Fitting a helical minibinder to an ANTAR domain-containing protein

A binder at this site had to cover a largely nonpolar helical surface while accommodating a histidine within it and charged side chains around it. The target was an ANTAR domain-containing protein from Pseudonocardiaceae, possibly a single domain of it. All structures and binding outcomes here were predictions, untested by experiment.

Target sequence: MSRPGLSTLPPVPPETLVPGAVATEFVELARALLDATTVSEVLDRIVQAARAVVRGADMVSVTVRAPDGRFHTPVETDELATRLDGLQYDLDEGPCVEATRTPGPGLVGSSDLARGAEFPEWGPKAAEAGVRSVFAVGMFPDGAEPRLGALNFYSFSVAGLDGIDRDTAMLLAAHASTALAATEAHSAHAIKAAQLQEALRSRDVIGQAKGILMERRGITEDEAFDVLRVASQSLNVKLALVAETLASRRADL

Starting binder sequence: SAKEKFIKIAEDFVKKTPEELKEELKKFLKEDLGFDDKIVEELTKGNPIKAFLMVQYVFVQMIQ

The predicted pose of the binder on its target:
């Protein structure tokens, strides 16, 4: 009875051996998840916990893909991560963007951003900012479109994330996916109900819709009428279908 | 409550060995969540951090 050495983990050892910092972040994450806090608070606790538990992760962020396909970074451990995420979005290139597009668990990375071929435009710019390696995990809801986003790890060291426990990273991404999916559904329902109630109060729904289209698109009244006729077929009995369509989409009409 | 017990397990990272923490996770799954031994072992595979995150994920799914 005396073999403690065989129970030790090989190349990802110390996260379980630094109990103060890890325990603090895990307690805060558990509280955020269980006390019905906001999605923003849950995501913030996830990025802090991820940085604490993943050795070599100097910064962590979350990328969210909106229903219209645009990306943004709602939470990060450091502003530099948000700036580098934004550059990926502008270039349409980088680990965060690619992780939302890669099949399976969406695992994307580079051991050397300055020298690697994975991100030829974004990588050198990230390296100029001091970020030398990266790992991203996609957040894929079961069977749903669009994909929700990615959990992103940044290291100031070359190969700094090569030892990452991928299962741990995927589990953290799964927590984030669950929080995002719940909020998307609730927000869509609240918007849909308000829009339907406003439409039902109007006596001149076609005229008001035409006016809005003429203003927003800069088109003639006849062109606005044709758009409404083609898009909806009719506003009379199809308000319930439009409302259901809005509830199933994350973007506004 | 099960929420209070789970938060206590998170706090135990400071005070317990990795093996003791893993045994607390197994006990939580079995006694508080009602999983049988085969499922408990499957959910707690791997290192204690992975086991903790897996048990947390399962628990959150059950209370939503």

The binder's first helix lay against target A23, F26, V27, A30, R31 and L34. Its fourth helix shared target F26 and extended across L33, L171, L172 and H175. Each round altered the working design, meaning the best one up to that point.

Round 1 swapped I to L at position 49, F to W at position 59 and Q to Y at position 64, and computed binding fell sharply. Binder I49 had rested against target F26 and V53, and F59 against target L34, while Q64 only grazed target T178. The variant could not be placed reliably, and no single swap could be blamed.

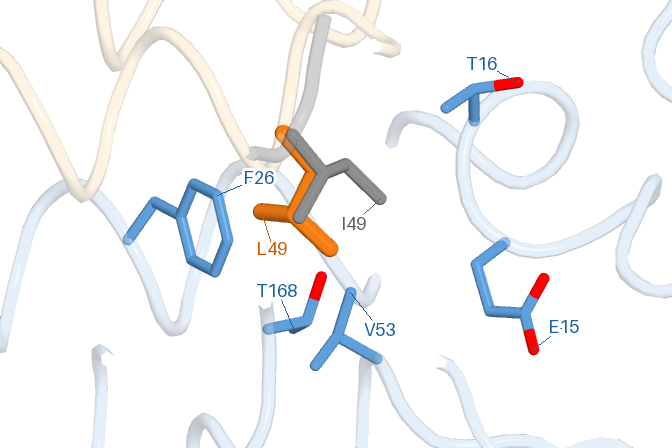
I to L at position 49 near target F26 and V53, with the old side chain gray, the new one orange and target residues blue. These views use one predicted model apiece and draw its polar contacts as dashes; only those that persist from model to model count as bonds in the text.

In round 2, Q to Y at position 61 was strongly disfavored by the calculation. On the fourth helix, Q61 had hydrogen-bonded to target T178. The tyrosine met target L33, H175 and T178 and bonded to the H175 backbone, but the binder shifted, and its L53 and Q56 lost their hold on that histidine. Despite new contacts elsewhere, the ring may have been too bulky for the helix to sit well.

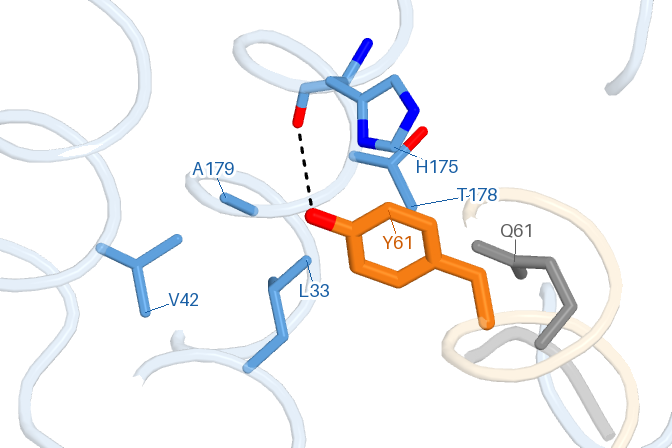
Q to Y at position 61, with target L33, H175 and T178.

Round 3, F to I at position 52, had a negative predicted effect. Both side chains reached target F26 from the fourth helix, but the binder moved and its contacts with target H175 rearranged. An aromatic ring plausibly offered F26 a broader partner than a branched chain did.

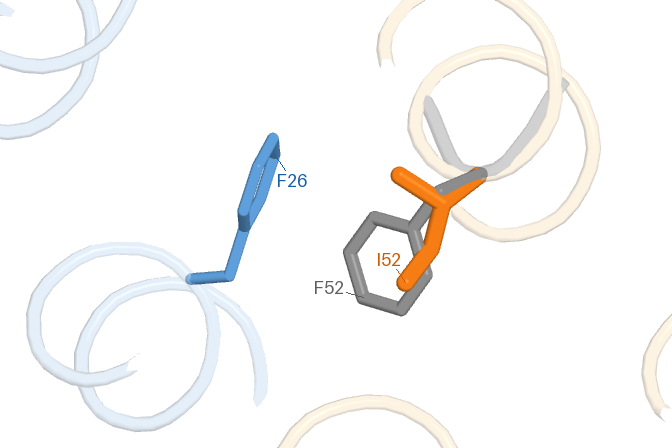
F to I at position 52, beside target F26.

With I to T at position 7 in round 4, computed binding dropped steeply. From the first helix, I7 had spanned target A30, R31 and L34, whereas threonine only brushed L34. Binder Q56 also lost its hydrogen bond to target H175. The smaller, more polar side chain probably left this patch poorly covered.

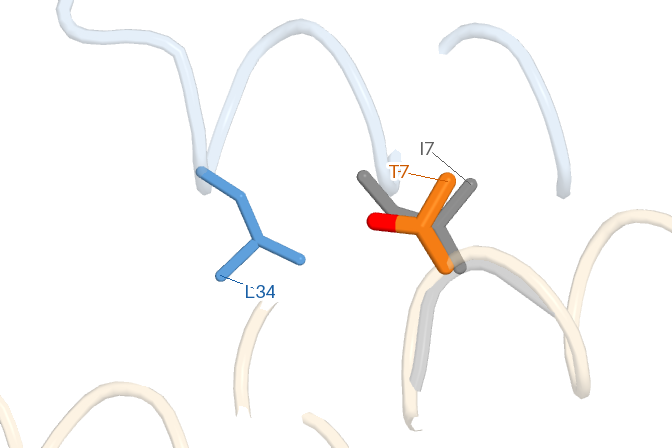
I to T at position 7, beside target L34.

Round 5 combined I to A at position 7, L to V at position 53 and Q to N at position 64, with a strongly negative predicted effect. No dependable structure emerged. Binder L53 had sat among target F26, L171, L172 and H175, so shortening it along with I7 likely stripped nonpolar surface from both contacting helices.

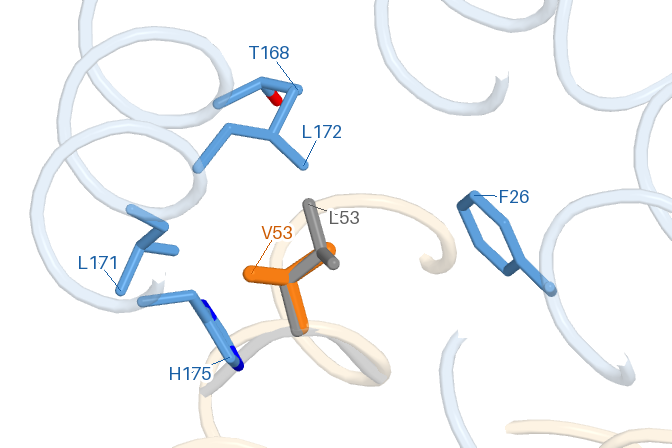
L to V at position 53, among target F26, L171, L172 and H175.

Round 6 swapped V to A at position 14, K to R at position 50 and Q to G at position 61, and computed binding went up. Binder A14, like the valine, only skimmed the surface around target A23, and R50 preserved the salt bridge to target D167. G61 gave up the hydrogen bond to target T178, while the shifted binder brought its P18 against target E15. The gain could not be apportioned, and all three swaps entered the working design.

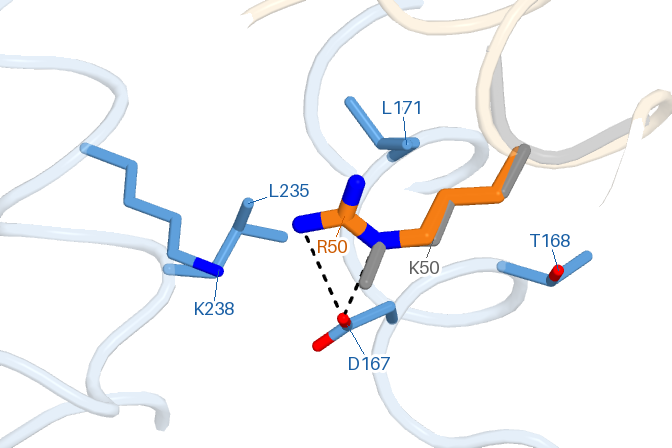
K to R at position 50, near target D167 and L171.

E to T at position 42, in round 7, left computed binding about level and was not retained. This third-helix residue lost its contact with target R229, and binder F35 parted from target L246, suggesting that neither contact contributed much.

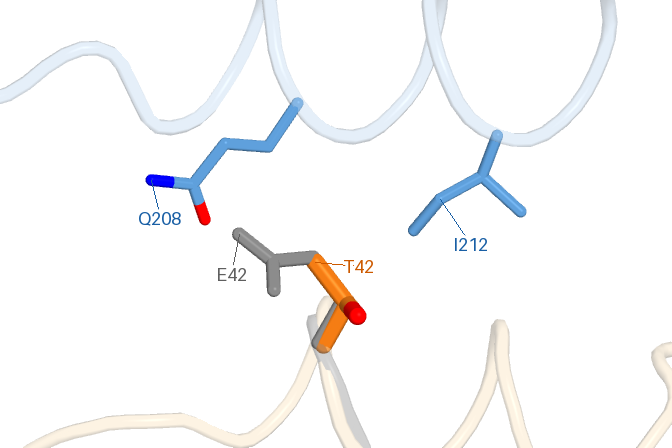
E to T at position 42, with target Q208 and I212.

Round 8 paired K to Q at position 38 with F to L at position 52, and the calculation disfavored it. Binder position 38 lost only a glancing contact with target D226. L52 still met target F26, but binder F13 no longer did, and other contacts slipped too. Although the swaps were not separated, this echoed the apparent preference for a ring at position 52.

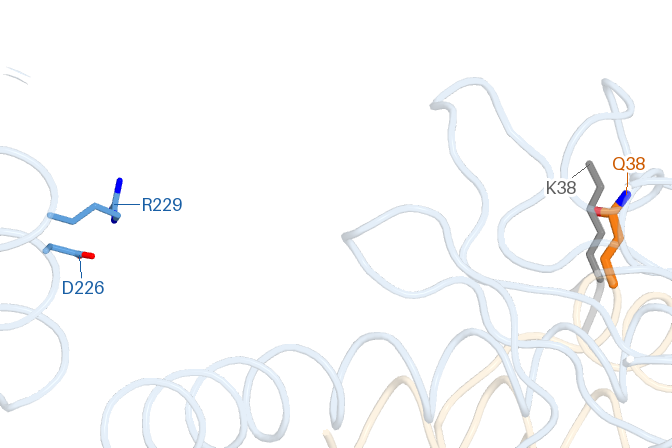
K to Q at position 38, with target D226 and R229.

In round 9, M to V at position 54 had an essentially neutral predicted effect. The fourth-helix side chain kept target L171 and exchanged target L239 for L235, so a shorter nonpolar group seemed adequate. The working design kept methionine.

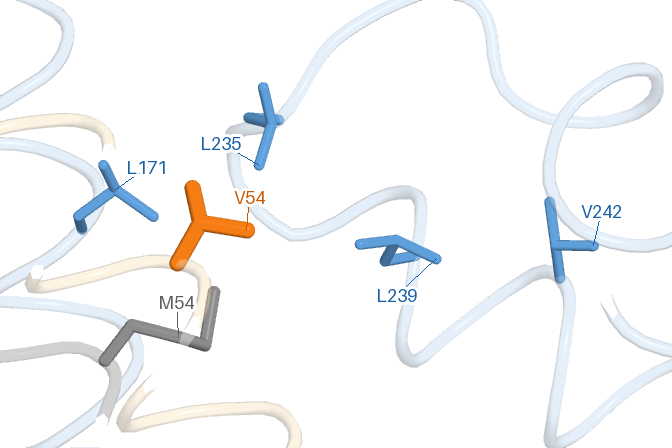
M to V at position 54, near target L171, L235 and L239.

Round 10 introduced T to Y at position 17, F to N at position 35 and G to W at position 61, and computed binding went far down. In the binder's loops, Y17 made fuller contact with target L17, while N35 lost target L246. W61 found no stable partner. Bulk at position 61 was again a suspect, though not an isolated one.

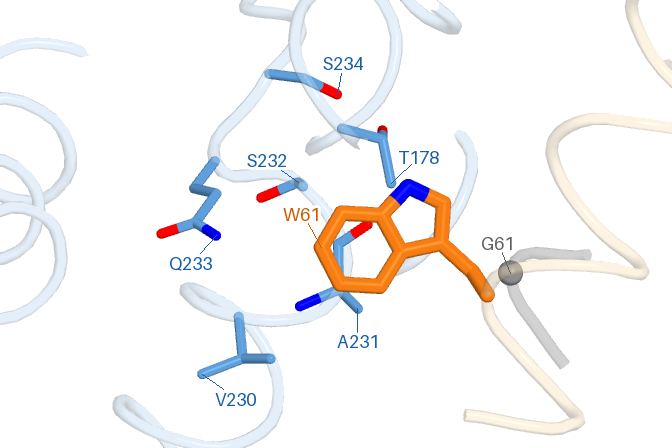
G to W at position 61, with target T178 and V230 to S234.

In round 11, N to W at position 47 with F to Y at position 59 was heavily disfavored by the calculation. The binder's loop residue N47 had hydrogen-bonded to target D165, and F59 had covered target L34. Without a trustworthy model of the variant, a disrupted bond and an ill-placed hydroxyl both remained possible causes.

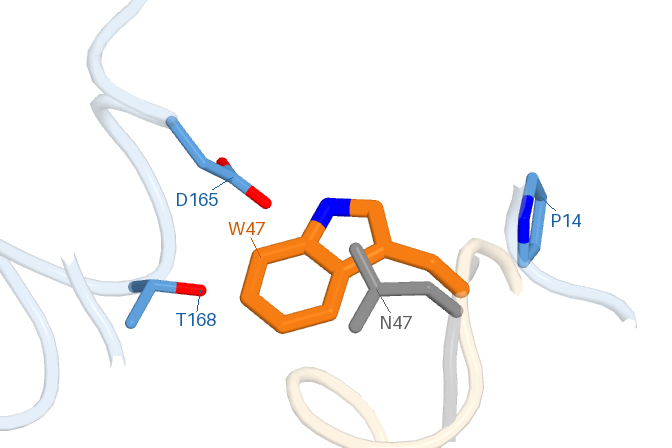
N to W at position 47, near target P14, D165 and T168.

Round 12 swapped F to E at position 35 and N to Y at position 47, and the predicted effect was strongly negative. The original residues had engaged target L246 and D165, respectively, but the variant's placement was uncertain. Together with round 11, this hinted that a large ring could not replace the compact amide at position 47.

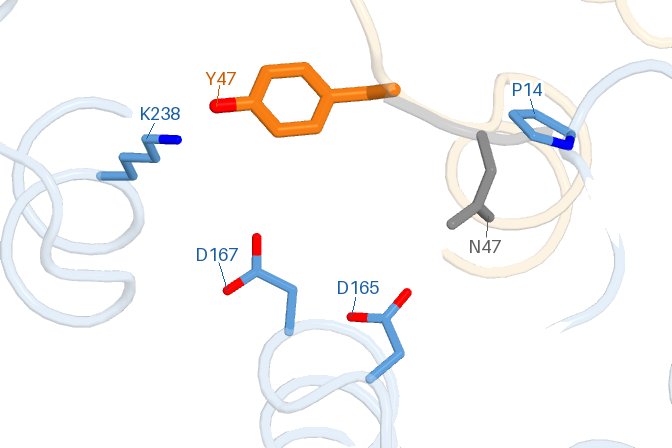
N to Y at position 47, near target D165 and D167.

F to Y at position 6 lowered computed binding in round 13. Either ring lay against target A30 from the first helix, although binder P18 lost touch with target E15. The contacts explained little, but placing a hydroxyl beside a nonpolar surface may have carried a desolvation cost.

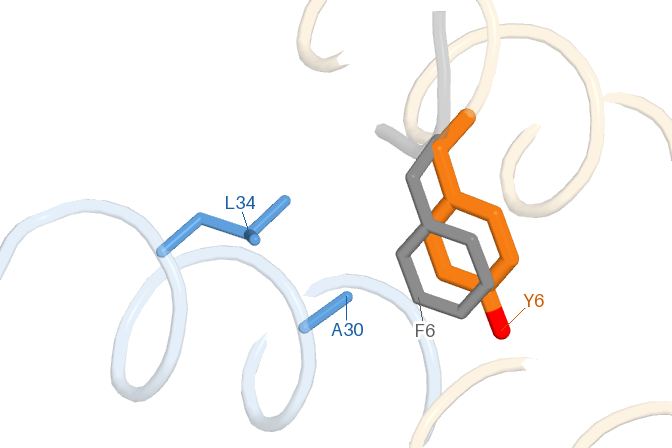
F to Y at position 6, beside target A30 and L34.

Round 14 joined A to F at position 10 with R to Q at position 50, and computed binding fell a long way. The complex could not be modelled with confidence. Binder A10 had fitted against target V27, where a ring might not have had room, and neutral glutamine could not reproduce the salt bridge from R50 to target D167.

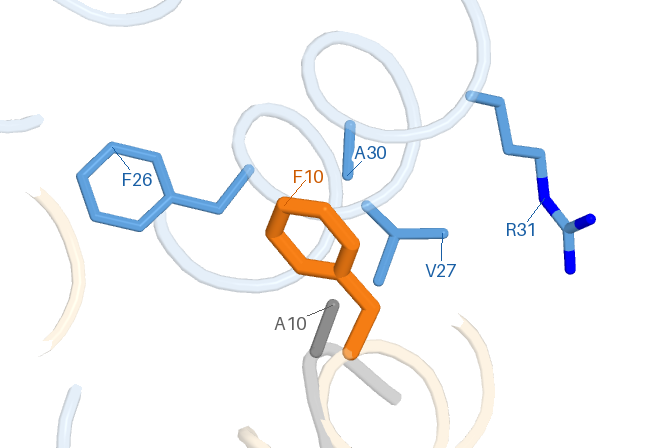
A to F at position 10, near target F26, V27 and A30.

Round 15 swapped A to Q at position 10, G to M at position 61 and Q to T at position 64, a set the calculation strongly disfavored. Again no reliable arrangement appeared. Binder G61 and Q64 had made only marginal contacts, and added bulk against target V27 or at binder position 61 was a plausible but unproven cause.

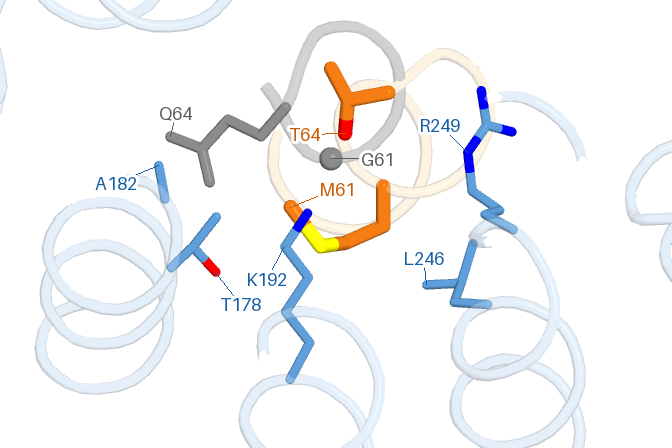
G to M at position 61 and Q to T at position 64, with target T178 and A182.

In round 16, Y to F at position 57 had a positive predicted effect. The fourth-helix ring stayed against target A174 and H175 and traded target L239 for V242, while its backbone gained a hydrogen bond to H175. Binder A10 reached target F26, although the salt bridge from binder E11 to target R31 was lost. Removing the hydroxyl probably suited the mostly nonpolar surroundings, and F57 joined the working design.

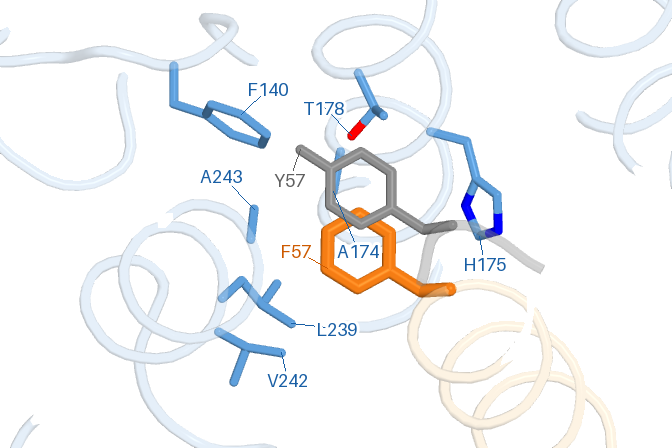
Y to F at position 57, near target A174, H175, L239 and V242.

Round 17 combined K to T at position 15 with Q to L at position 56 and was favored by the calculation. Neither residue at binder position 15 made lasting contact with the target. Q56 had touched target L33 and hydrogen-bonded to H175; leucine surrendered the bond, kept both neighbours and added target L29 and A30. The histidine now bonded to the backbone of binder L53. Binder F13 gained target V22, while I7 lost target L34. Wider nonpolar coverage by L56 was a reasonable explanation, though it was not tested alone. Both swaps were kept.

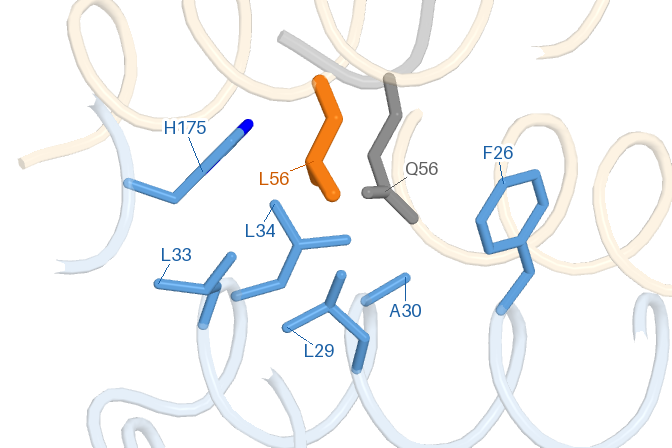
Q to L at position 56, among target L29, A30, L33 and H175.

The best design overall thus carried A14, T15, R50, L56, F57 and G61. Its computed binding stood far above that of the starting binder, and its interface was predicted with confidence.

Final binder sequence: SAKEKFIKIAEDFATKTPEELKEELKKFLKEDLGFDDKIVEELTKGNPIRAFLMVLFVFVGMIQ

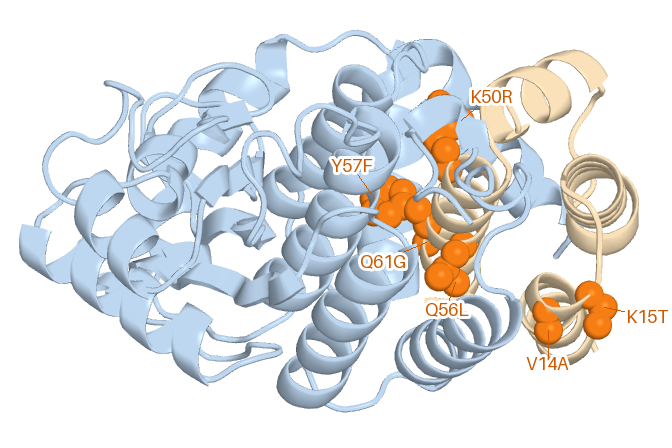
The final complex, with the target pale blue, the binder pale orange and side chains that differ from the start as orange spheres.

The predictions favored a continuous nonpolar face across the binder's first and fourth helices. Binder F13, I49, F52 and L53 surrounded target F26, with phenylalanine preferred to an aliphatic chain at position 52. Binder F6, I7 and L56 covered target A30, while F59, V60 and I63 covered target L34. Phenylalanine was preferred to tyrosine at binder positions 6 and 57, and the binder's backbone could supply a hydrogen bond to target H175.

At the polar edge, the favored designs kept an amide at binder position 47 for target D165 and a positive charge at position 50 for target D167, though neither was varied alone. The calculations argued against a small polar residue at binder position 7, against bulk at position 61 and, on the weaker evidence of combined swaps, against larger side chains at positions 10 and 47.